Mutating an antibody Fv against a BrnT family toxin

An arginine near the start of the C-terminal helix was the most distinctive residue of this site on a bacterial BrnT family toxin. The starting antibody met it with a salt bridge and followed the helix out to the end of the chain. All structures and binding outcomes here were computed, and none was measured.

Target sequence: MALEFEWDENKATANYQKHGISFDEAKTVFNDPFSLTIADPQHSLDEDRYIDIGLSAKGRILVIVYTERKSKIRIISCRQATAREQSTYEQQ

Starting design: VH: QVQLVQSGAEVKKPGASVKVSCKAFGYTFTSHAIHWVRQAPGQGLEWVGWINTKRGSANYAQKFQGRVTMTRDTSISTAYMELSRLRSDDTAVYYCARQWFPENPIDIWGQGTMVTVSS VL: DIQMTQSPSSVSASVGDRVTIACRASESIDSALNWYQQRPGKAPQLLIYAASRLQSGVPSRFSGSGSGTDFTLTINSLQPEDFATYYCQQDYKWPLTFGGGTKLEIK

Computed backbone of the complex, before any changes:
Amino acid sequence: MALEFEWDENKATANYQKHGISFDEAKTVFNDPFSLTIADPQHSLDEDRYIDIGLSAKGRILVIVYTERKSKIRIISCRQATAREQSTYEQQ
Amino acid sequence: QVQLVQSGAEVKKPGASVKVSCKAFGYTFTSHAIHWVRQAPGQGLEWVGWINTKRGSANYAQKFQGRVTMTRDTSISTAYMELSRLRSDDTAVYYCARQWFPENPIDIWGQGTMVTVSS
Amino acid sequence: DIQMTQSPSSVSASVGDRVTIACRASESIDSALNWYQQRPGKAPQLLIYAASRLQSGVPSRFSGSGSGTDFTLTINSLQPEDFATYYCQQDYKWPLTFGGGTKLEIK
Repeated sequence: MALEFEWDENKATANYQKHGISFDEAKTVFNDPFSLTIADPQHSLDEDRYIDIGLSAKGRILVIVYTERKSKIRIISCRQATAREQSTYEQQ
Repeated sequence: QVQLVQSGAEVKKPGASVKVSCKAFGYTFTSHAIHWVRQAPGQGLEWVGWINTKRGSANYAQKFQGRVTMTRDTSISTAYMELSRLRSDDTAVYYCARQWFPENPIDIWGQGTMVTVSS
Repeated sequence: DIQMTQSPSSVSASVGDRVTIACRASESIDSALNWYQQRPGKAPQLLIYAASRLQSGVPSRFSGSGSGTDFTLTINSLQPEDFATYYCQQDYKWPLTFGGGTKLEIK
């Protein structure tokens, strides 16, 4: 069964305008078998939030903030990985 | 105790090469990238490059491209930086430093290796 | 390359004073900014990462703030061991770059 995704379309539009990355591209990171899930201690107070670093279908290393909602992944934001995050992903 | 221990001071003539070693203790060497940073006397910090200690691939600042080679030997938990065609303005303390995953960028530094280039 | 500009280049202060050091990036680096302390003759030590997160073991009199291009390091109630040189450093884009440093001297 393929992963199911959801998101707020206004947030997706704002994220694209700010970072140049669509949530359609961001969801492809979840096909990366080498993606990293990073604990999010500052954003875990009200709901479990996760941060993934991984390679998109367009060949970019992205950082994806998301929650898990029952049977879906809710994408909150995405951006390109910083230099530090890129080296972390590659060092694994 | 997590520690990076570097080789001793070097004095070189212009045109020579220097190879600085950085031995890791107290953690799994291949779990963390190693960065090299230099500091000329009385000056600030300058990033030289980094090495993927698991795979051995390295990336260098453009200024050093073609003159620097970073390697490692995982069997002795040691990283190396070699700088060739030395000039007097390469005189500096050379630091190796560990990158901590995922929150901290560079958290543990070696003690530094003074490299003096003089004619 | 992202240029990191620190100000002031040096500051003279007394034990107990509050000191603020500024760092400006030539383009937005979000919060990808680290602060290091370097005592004379020693390697740098990490104080603050991700602009505002305090490294384990660093006293709470140190704090960092800012995002985008403008960042500050604040030291409340200076102690004798705080007289050192402070560097900001960005890890947003390659190459990693440092500010020119701020030397904090005893008055």

HC and LC mark the antibody's heavy and light chains, each numbered sequentially, and residues without a chain label belong to the target. Initially, CDR-L3 lay against the beginning of the helix, where LC Asp91 paired with that arginine, Arg84. CDR-H3 contacted Arg84, Ser87 and Thr88, while CDR-H1 and CDR-H2 gathered around Glu90, Gln91 and Gln92.

1. The first mutant combined HC Ala33Thr with LC Tyr92Thr/Lys93Phe. HC Ala33 had touched Gln91 and bonded to it through its backbone, LC Tyr92 had rested on Thr82 and paired backbones with Ala83, and LC Lys93 had grazed Ala83. With these swapped in, the antibody ended up a far weaker predicted binder. No reliable pose emerged, so crowding at Gln91 and lost packing at Thr82 remained guesses.

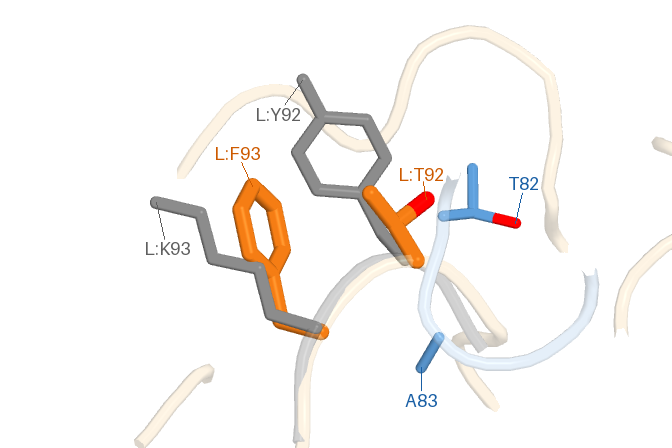
LC Tyr92Thr/Lys93Phe near Thr82 and Ala83, overlaid on the earlier pose, with old side chains gray, new ones orange and target residues blue. These views use one predicted model apiece and draw its polar contacts as dashes; a bond that most other predictions lack is treated as absent in the text.

2. Next came HC Gln99Glu/Pro102Tyr/Asn104Val. HC Gln99 had hydrogen-bonded to Ser87, Thr88 and the Arg84 backbone, the HC Pro102 backbone had bonded to Arg84, and HC Asn104 had only brushed that arginine. As for this mutant, it ended up binding better in the model and became the best design so far. HC Tyr102 kept the backbone bond and lay against Ile38, Ile51, Ile53 and Glu85. HC Glu99 held Ser87 and Thr88, and HC Val104 stayed peripheral. Covering hydrophobic isoleucines with an aromatic ring plausibly helped, although no mutation was tested alone.

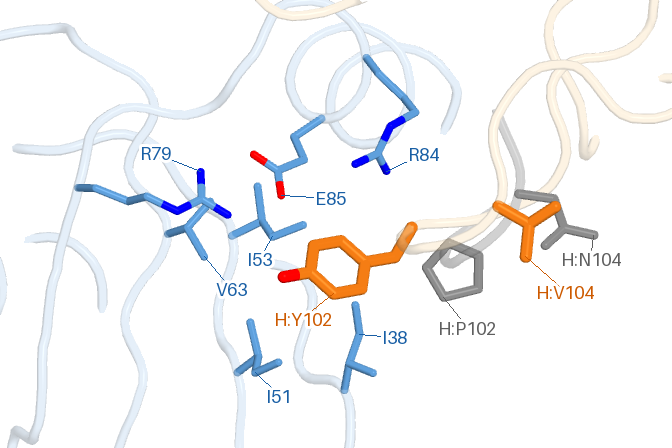
HC Pro102Tyr/Asn104Val with Ile38, Ile51, Ile53, Arg84 and Glu85.

3. HC Phe101Asp/Glu103Leu and LC Lys93Asp were added to that design. HC Phe101 had leaned on Ile38, while HC Glu103 and LC Lys93 had scarcely reached Arg84 and Ala83, respectively. The prediction was that, if tested, this mutant should come out ahead, and all three mutations were carried forward. The HC Asp101 backbone bonded to Arg84 and Thr88, and the HC Leu103 backbone to Arg84, though HC Glu99 lost its bond to the Thr88 backbone. LC Asp93 remained marginal. Since the new bonds used the antibody's main chain, a better-seated loop seemed the likeliest explanation.

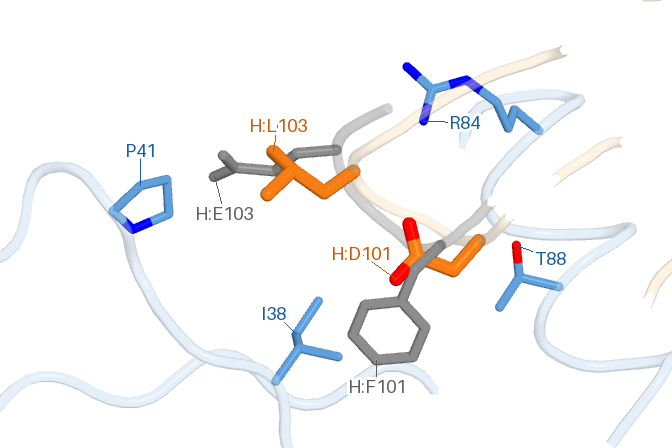
HC Phe101Asp/Glu103Leu with Ile38, Pro41, Arg84 and Thr88.

4. HC Thr53Leu/Tyr102Thr came with LC Trp94Tyr. HC Thr53 had bonded to Gln91, HC Tyr102 had covered Ile38, Ile53, Glu85 and Thr88, and LC Trp94 had lain on Ala83 and Ser87 while bonding to Gln86. The predicted interaction with the target suffered badly, and the antibody could not be placed with confidence. Losing a bonding hydroxyl and shrinking two aromatic residues may have loosened several parts of the interface at once.

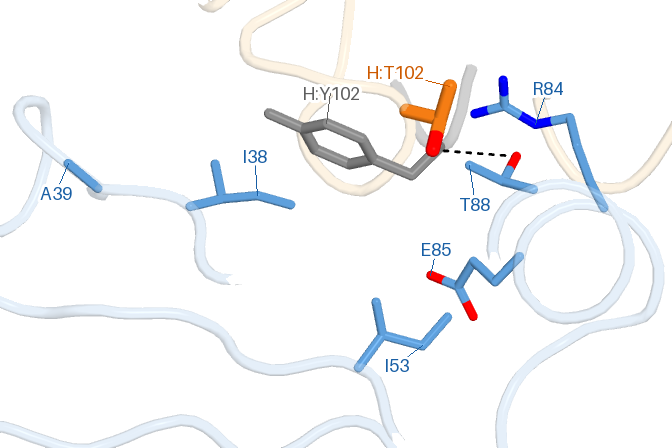
HC Tyr102Thr with Ile38, Ile53, Arg84, Glu85 and Thr88.

5. HC Arg55Thr/Pro105Glu was paired with LC Asp91Trp. HC Arg55 had bonded to the backbones of Glu90 and Gln92, HC Pro105 had rested against Arg84, and LC Asp91 had supplied the salt bridge and backbone bonds to Ala83 and Arg84. Modeling suggested that these mutations greatly loosened binding relative to the best design so far. There was no dependable structure, but a bulky indole in place of the arginine's counter-charge was a reasonable suspect.

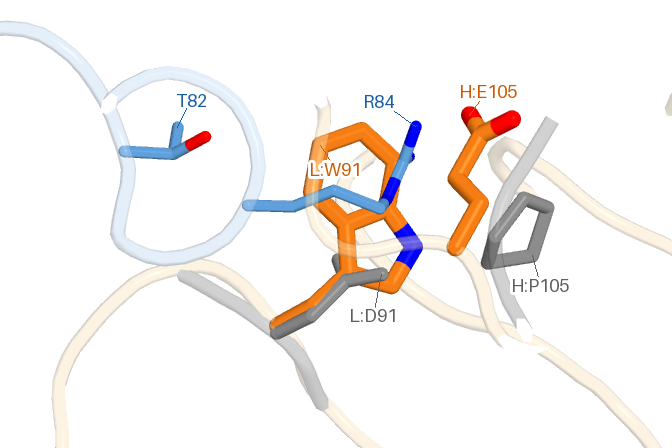
LC Asp91Trp and HC Pro105Glu near Thr82 and Arg84, overlaid on the earlier pose.

6. In HC Ser31Ile/Asp101Arg with LC Asp93Tyr, only HC Asp101 had been closely engaged, through backbone bonds to Arg84 and Thr88. HC Ser31 had skimmed Gln91, and LC Asp93 had skimmed Ala83. With these on the antibody, computed binding was sharply down. The two glancing contacts persisted, but HC Arg101 hardly reached Thr88, HC Lys54 lost its bond to Gln92, and HC Tyr102 left Ile53. A positive charge near Arg84 may have unsettled the loop.

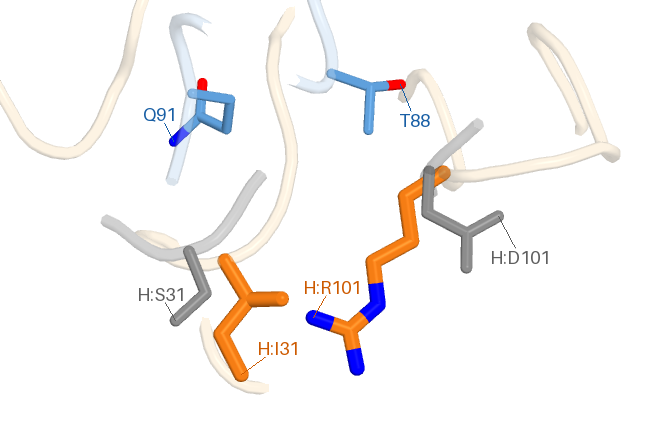
HC Ser31Ile/Asp101Arg with Thr88 and Gln91.

7. HC Ser31Asp/Lys54Ser/Glu99Lys altered charge in all three heavy-chain loops. HC Ser31 had grazed Gln91, HC Lys54 had lain along Gln92 and bonded to its backbone, and HC Glu99 had bonded to Ser87. Swapping these in gave a much weaker predicted binder, with no trustworthy pose. Lysine could not accept a hydrogen bond as glutamate could, and serine was perhaps too short to reach Gln92.

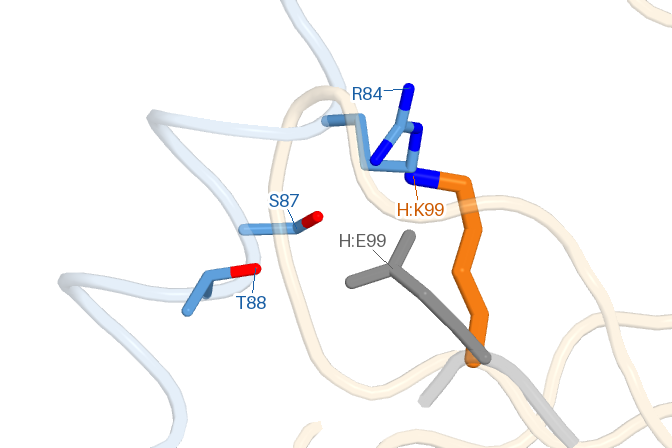
HC Glu99Lys near Arg84, Ser87 and Thr88, overlaid on the earlier pose.

8. HC Lys54Phe/Asp101Tyr was combined with LC Asp91Ser. HC Lys54 had held Gln92, the HC Asp101 backbone had held Arg84 and Thr88, and LC Asp91 had paired with Arg84. As for this combination, it ended up binding far worse in the calculation, and its placement was uncertain. Serine added no bulk but could not form the salt bridge, which suggested that charge mattered, though either new aromatic could also have contributed.

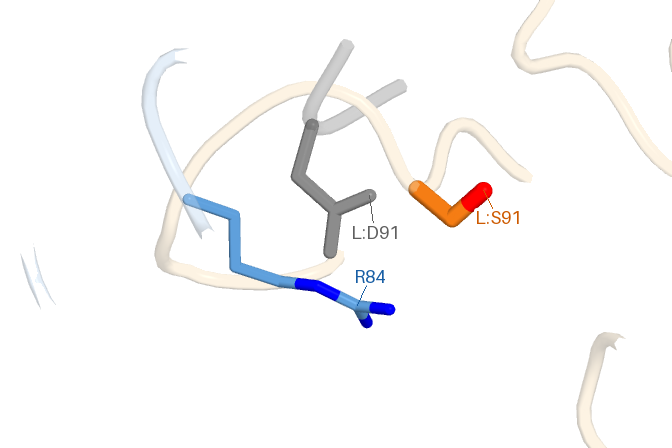
LC Asp91Ser with Arg84.

9. HC Trp100Leu/Ile106Ser came with LC Arg53Gly. Neither heavy-chain residue had touched the target consistently, while LC Arg53 had rested on Pro41. If tested, this mutant was expected to come out ahead, and it became the best design so far. None of the new residues made a lasting target contact, so the contacts did not explain the gain. An indirect effect on the shape of CDR-H3 was one possibility.

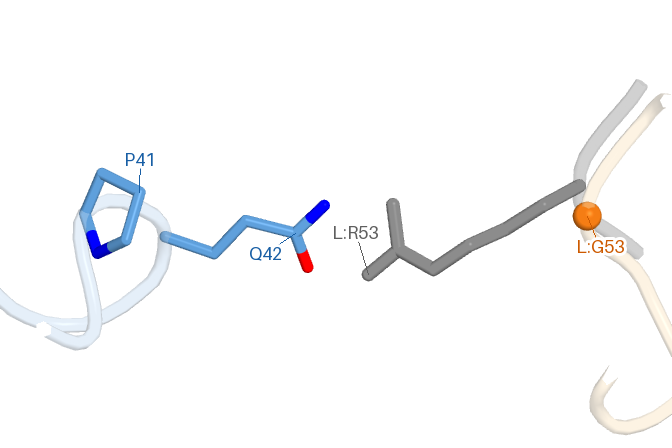
LC Arg53Gly with Pro41 and Gln42.

10. HC Thr53Leu/Leu103Glu and LC Asp91His were made on that background. HC Thr53 had bonded to Gln91, while the HC Leu103 backbone and LC Asp91 had both engaged Arg84. The modeled interaction suffered severely, leaving no credible pose. Histidine, like tryptophan and serine before it, offered Arg84 no negative charge, but the missing hydroxyl beside Gln91 was a competing explanation.

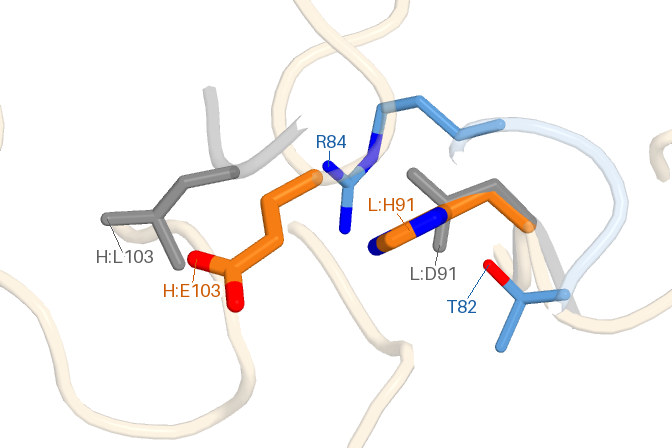
LC Asp91His and HC Leu103Glu near Thr82 and Arg84, overlaid on the earlier pose.

11. HC Asp101Leu/Tyr102Pro with LC Gly53Arg restored two starting residues. The HC Asp101 backbone had bonded to Thr88, and LC Gly53 had made no steady contact. HC Tyr102 had covered Ile38, Ile53 and Thr88, with backbone bonds to Arg84 and Thr88. The modeled complex suggested much looser binding. HC Leu101 disengaged and HC Pro102 touched only Leu36 and Thr88, while bonds from HC Arg55 to Gln92, HC Glu99 to Ser87 and HC Leu103 to Arg84 disappeared. LC Arg53 reached Ala39 and Pro41, and HC Glu99 gained a salt bridge to Arg84, but such additions apparently could not offset the disrupted hydrogen bonding.

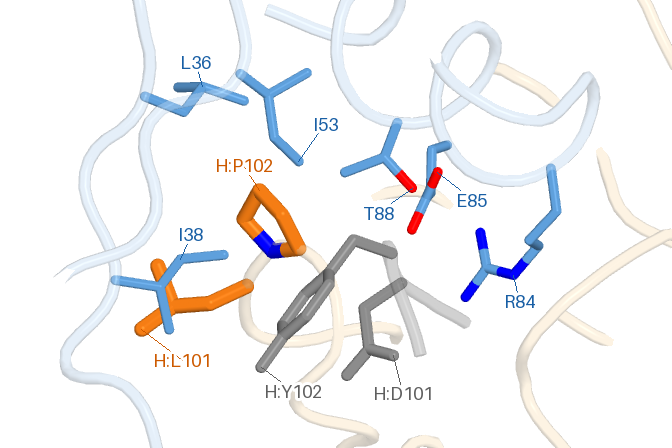
HC Asp101Leu/Tyr102Pro with Leu36, Ile38, Ile53, Arg84 and Thr88.

12. HC Leu100Tyr/Asp101Asn/Tyr102Pro changed three consecutive residues. The first had made no stable contact, the second had bonded to Thr88, and the third had bridged the isoleucines and the helix. With these on the antibody, predicted binding was far down. Yet HC Pro102 still touched Ile38, Ile53 and Thr88, both it and HC Asn101 made backbone bonds to Arg84, and HC Tyr100 stayed unengaged. Missing were the backbone bonds to Thr88 and the LC Trp94 bond to Gln86. Proline's rigidity and lack of an amide hydrogen may have mattered even with the packing preserved.

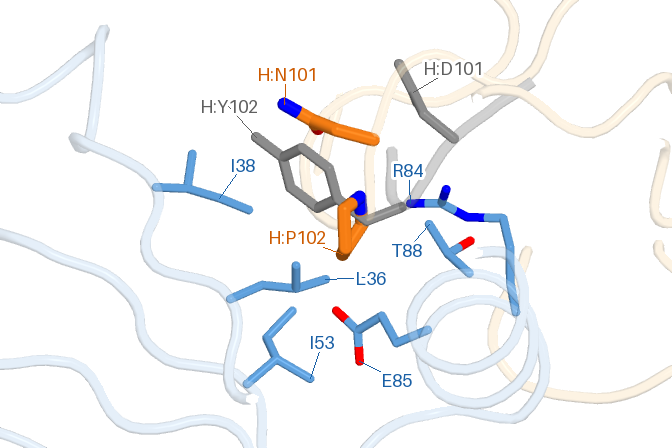
HC Asp101Asn/Tyr102Pro with Ile38, Ile53, Arg84 and Thr88.

13. HC His32Ser/Glu99Asn/Tyr102Ser followed. HC His32 had brushed Gln91, HC Glu99 had bonded to Ser87 and Thr88, and HC Tyr102 had covered Ile38, Ile53 and Thr88. Once these were swapped in, the antibody was a weaker predicted binder. HC Ser32 still brushed Gln91, HC Asn99 lost steady contact, and HC Ser102 kept only a backbone bond to Thr88. The latter two side chains were probably too short for their former partners.

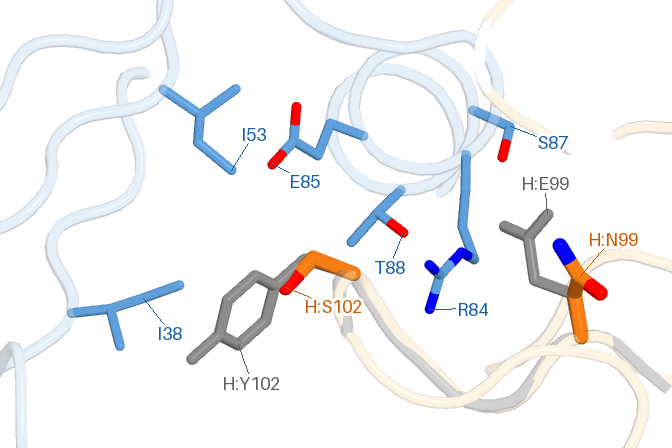
HC Glu99Asn/Tyr102Ser with Ile38, Ile53, Ser87 and Thr88.

14. HC Glu99Asp/Tyr102Ser revisited the same two CDR-H3 contacts, alongside LC Trp94Tyr, where the indole had engaged Ala83, Gln86 and Ser87. As for this mutant, it ended up binding worse in the model. HC Asp99 traded Ser87 and Thr88 for a salt bridge to Arg84, HC Ser102 contacted Glu85 and Thr88 but neither isoleucine, and LC Tyr94 held only Ala83. Keeping the negative charge at HC position 99 seemed insufficient when reach and packing were reduced.

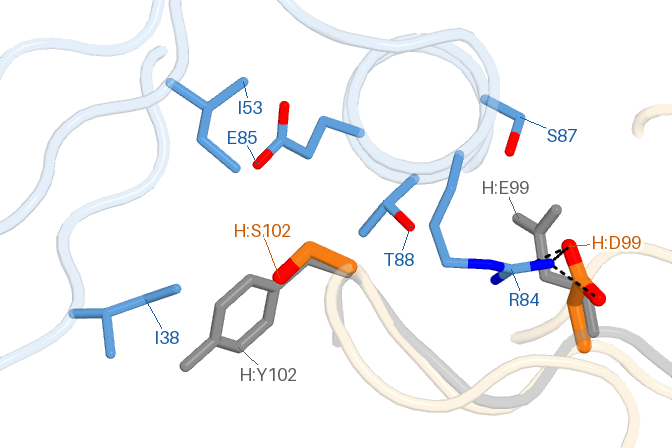
HC Glu99Asp/Tyr102Ser with Ile38, Ile53, Arg84, Glu85, Ser87 and Thr88.

15. HC Tyr102Pro/Leu103Glu/Val104Asp replaced the ring over the isoleucines, a leucine whose backbone had bonded to Arg84, and a valine that had grazed it. If tested, this mutant was predicted to come out behind the best design so far. HC Pro102 touched only Thr88, HC Glu103 skimmed Ile38, and HC Asp104 found no regular partner. HC Glu99 and HC Asp101 also lost their bonds to Thr88. Neither new acid paired with Arg84, suggesting that loop geometry counted for more than extra charge.

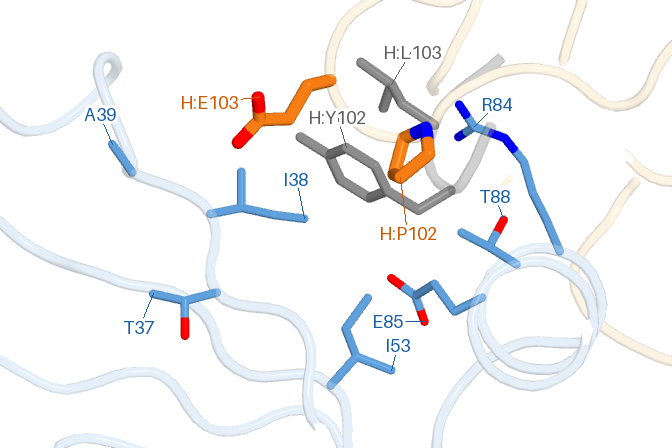
HC Tyr102Pro/Leu103Glu with Ile38, Ile53, Arg84 and Thr88.

16. HC Arg55Gly/Val104Leu was joined by LC Tyr92Lys. HC Arg55 had held the Glu90 and Gln92 backbones, HC Val104 had brushed Arg84, and LC Tyr92 had engaged Thr82 and Ala83. The computed interaction suffered greatly, and the pose shifted. HC Gly55 disengaged, LC Lys92 held Thr82 but not Ala83, and HC Asp101 and HC Tyr102 lost their backbone bonds to the helix. HC Leu103 and HC Leu104 now met Ile38, and HC Tyr102 met Glu85, but weakened anchoring at both ends of the helix probably outweighed this.

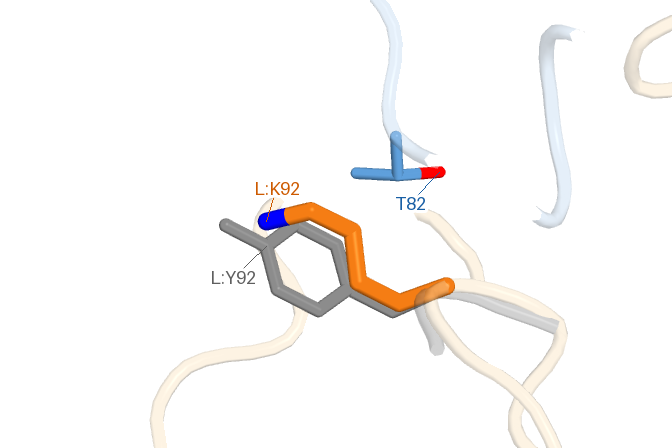
LC Tyr92Lys near Thr82, with the earlier antibody overlaid on the new pose.

17. HC His32Thr/Asn52Gln came with LC Trp94Met. HC His32 had grazed Gln91, HC Asn52 had lain against it while bonding to the Glu90 backbone, and LC Trp94 had engaged Ala83, Gln86 and Ser87. Modeling suggested that these mutations loosened binding considerably, and it gave no convincing pose. The longer amide may have fitted poorly, and methionine could not reproduce the indole's flat face or donate its hydrogen bond.

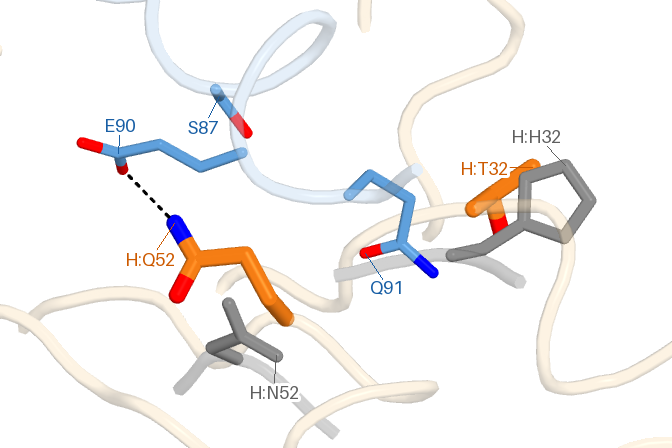
HC His32Thr/Asn52Gln with Ser87, Glu90 and Gln91.

The best design overall was mutant 9, which carried HC Gln99Glu/Trp100Leu/Phe101Asp/Pro102Tyr/Glu103Leu/Asn104Val/Ile106Ser and LC Arg53Gly/Lys93Asp. It was predicted to bind far better than the starting design, with moderate confidence in the modeled interface.

Final design: VH: QVQLVQSGAEVKKPGASVKVSCKAFGYTFTSHAIHWVRQAPGQGLEWVGWINTKRGSANYAQKFQGRVTMTRDTSISTAYMELSRLRSDDTAVYYCARELDYLVPSDIWGQGTMVTVSS VL: DIQMTQSPSSVSASVGDRVTIACRASESIDSALNWYQQRPGKAPQLLIYAASGLQSGVPSRFSGSGSGTDFTLTINSLQPEDFATYYCQQDYDWPLTFGGGTKLEIK

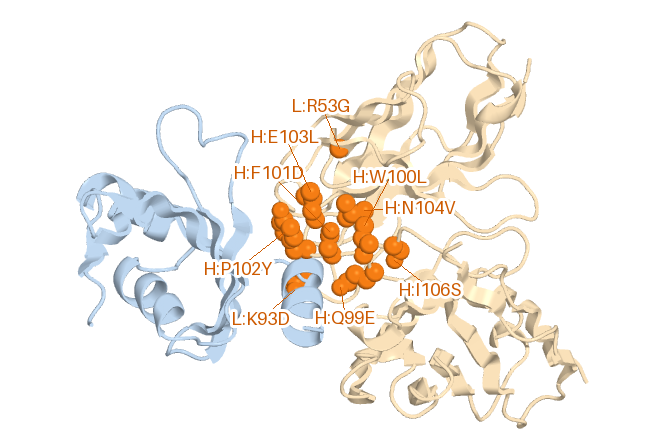
The whole final complex, with the target pale blue, the antibody pale orange and side chains that differ from the start as orange spheres.

The predictions favored an antibody that held the helix along its length and reached onto the neighboring strands, although grouped mutations left each residue's share uncertain. At the beginning of the helix, they favored a carboxylate at LC 91 for Arg84, with aromatics at LC 92 and LC 94 against Thr82, Ala83 and Ser87. In the middle, they favored a glutamate at HC 99 long enough to reach Ser87 and Thr88, a tyrosine at HC 102 over Ile38 and Ile53, and a backbone at HC 101 to 103 able to bond to Arg84 and Thr88. At the far end, they favored small or compact polar residues at HC 33, 52 and 53 around Gln91, and long basic ones at HC 54 and 55 for the target's terminal backbone.

They disfavored combinations that removed the LC Asp91 salt bridge, put proline or a small residue at HC 102, placed positive charge at HC 99 or 101, or stripped hydrogen bonds from the target's tail. New salt bridges or hydrophobic contacts did not rescue predicted binding when those along the helix were disturbed.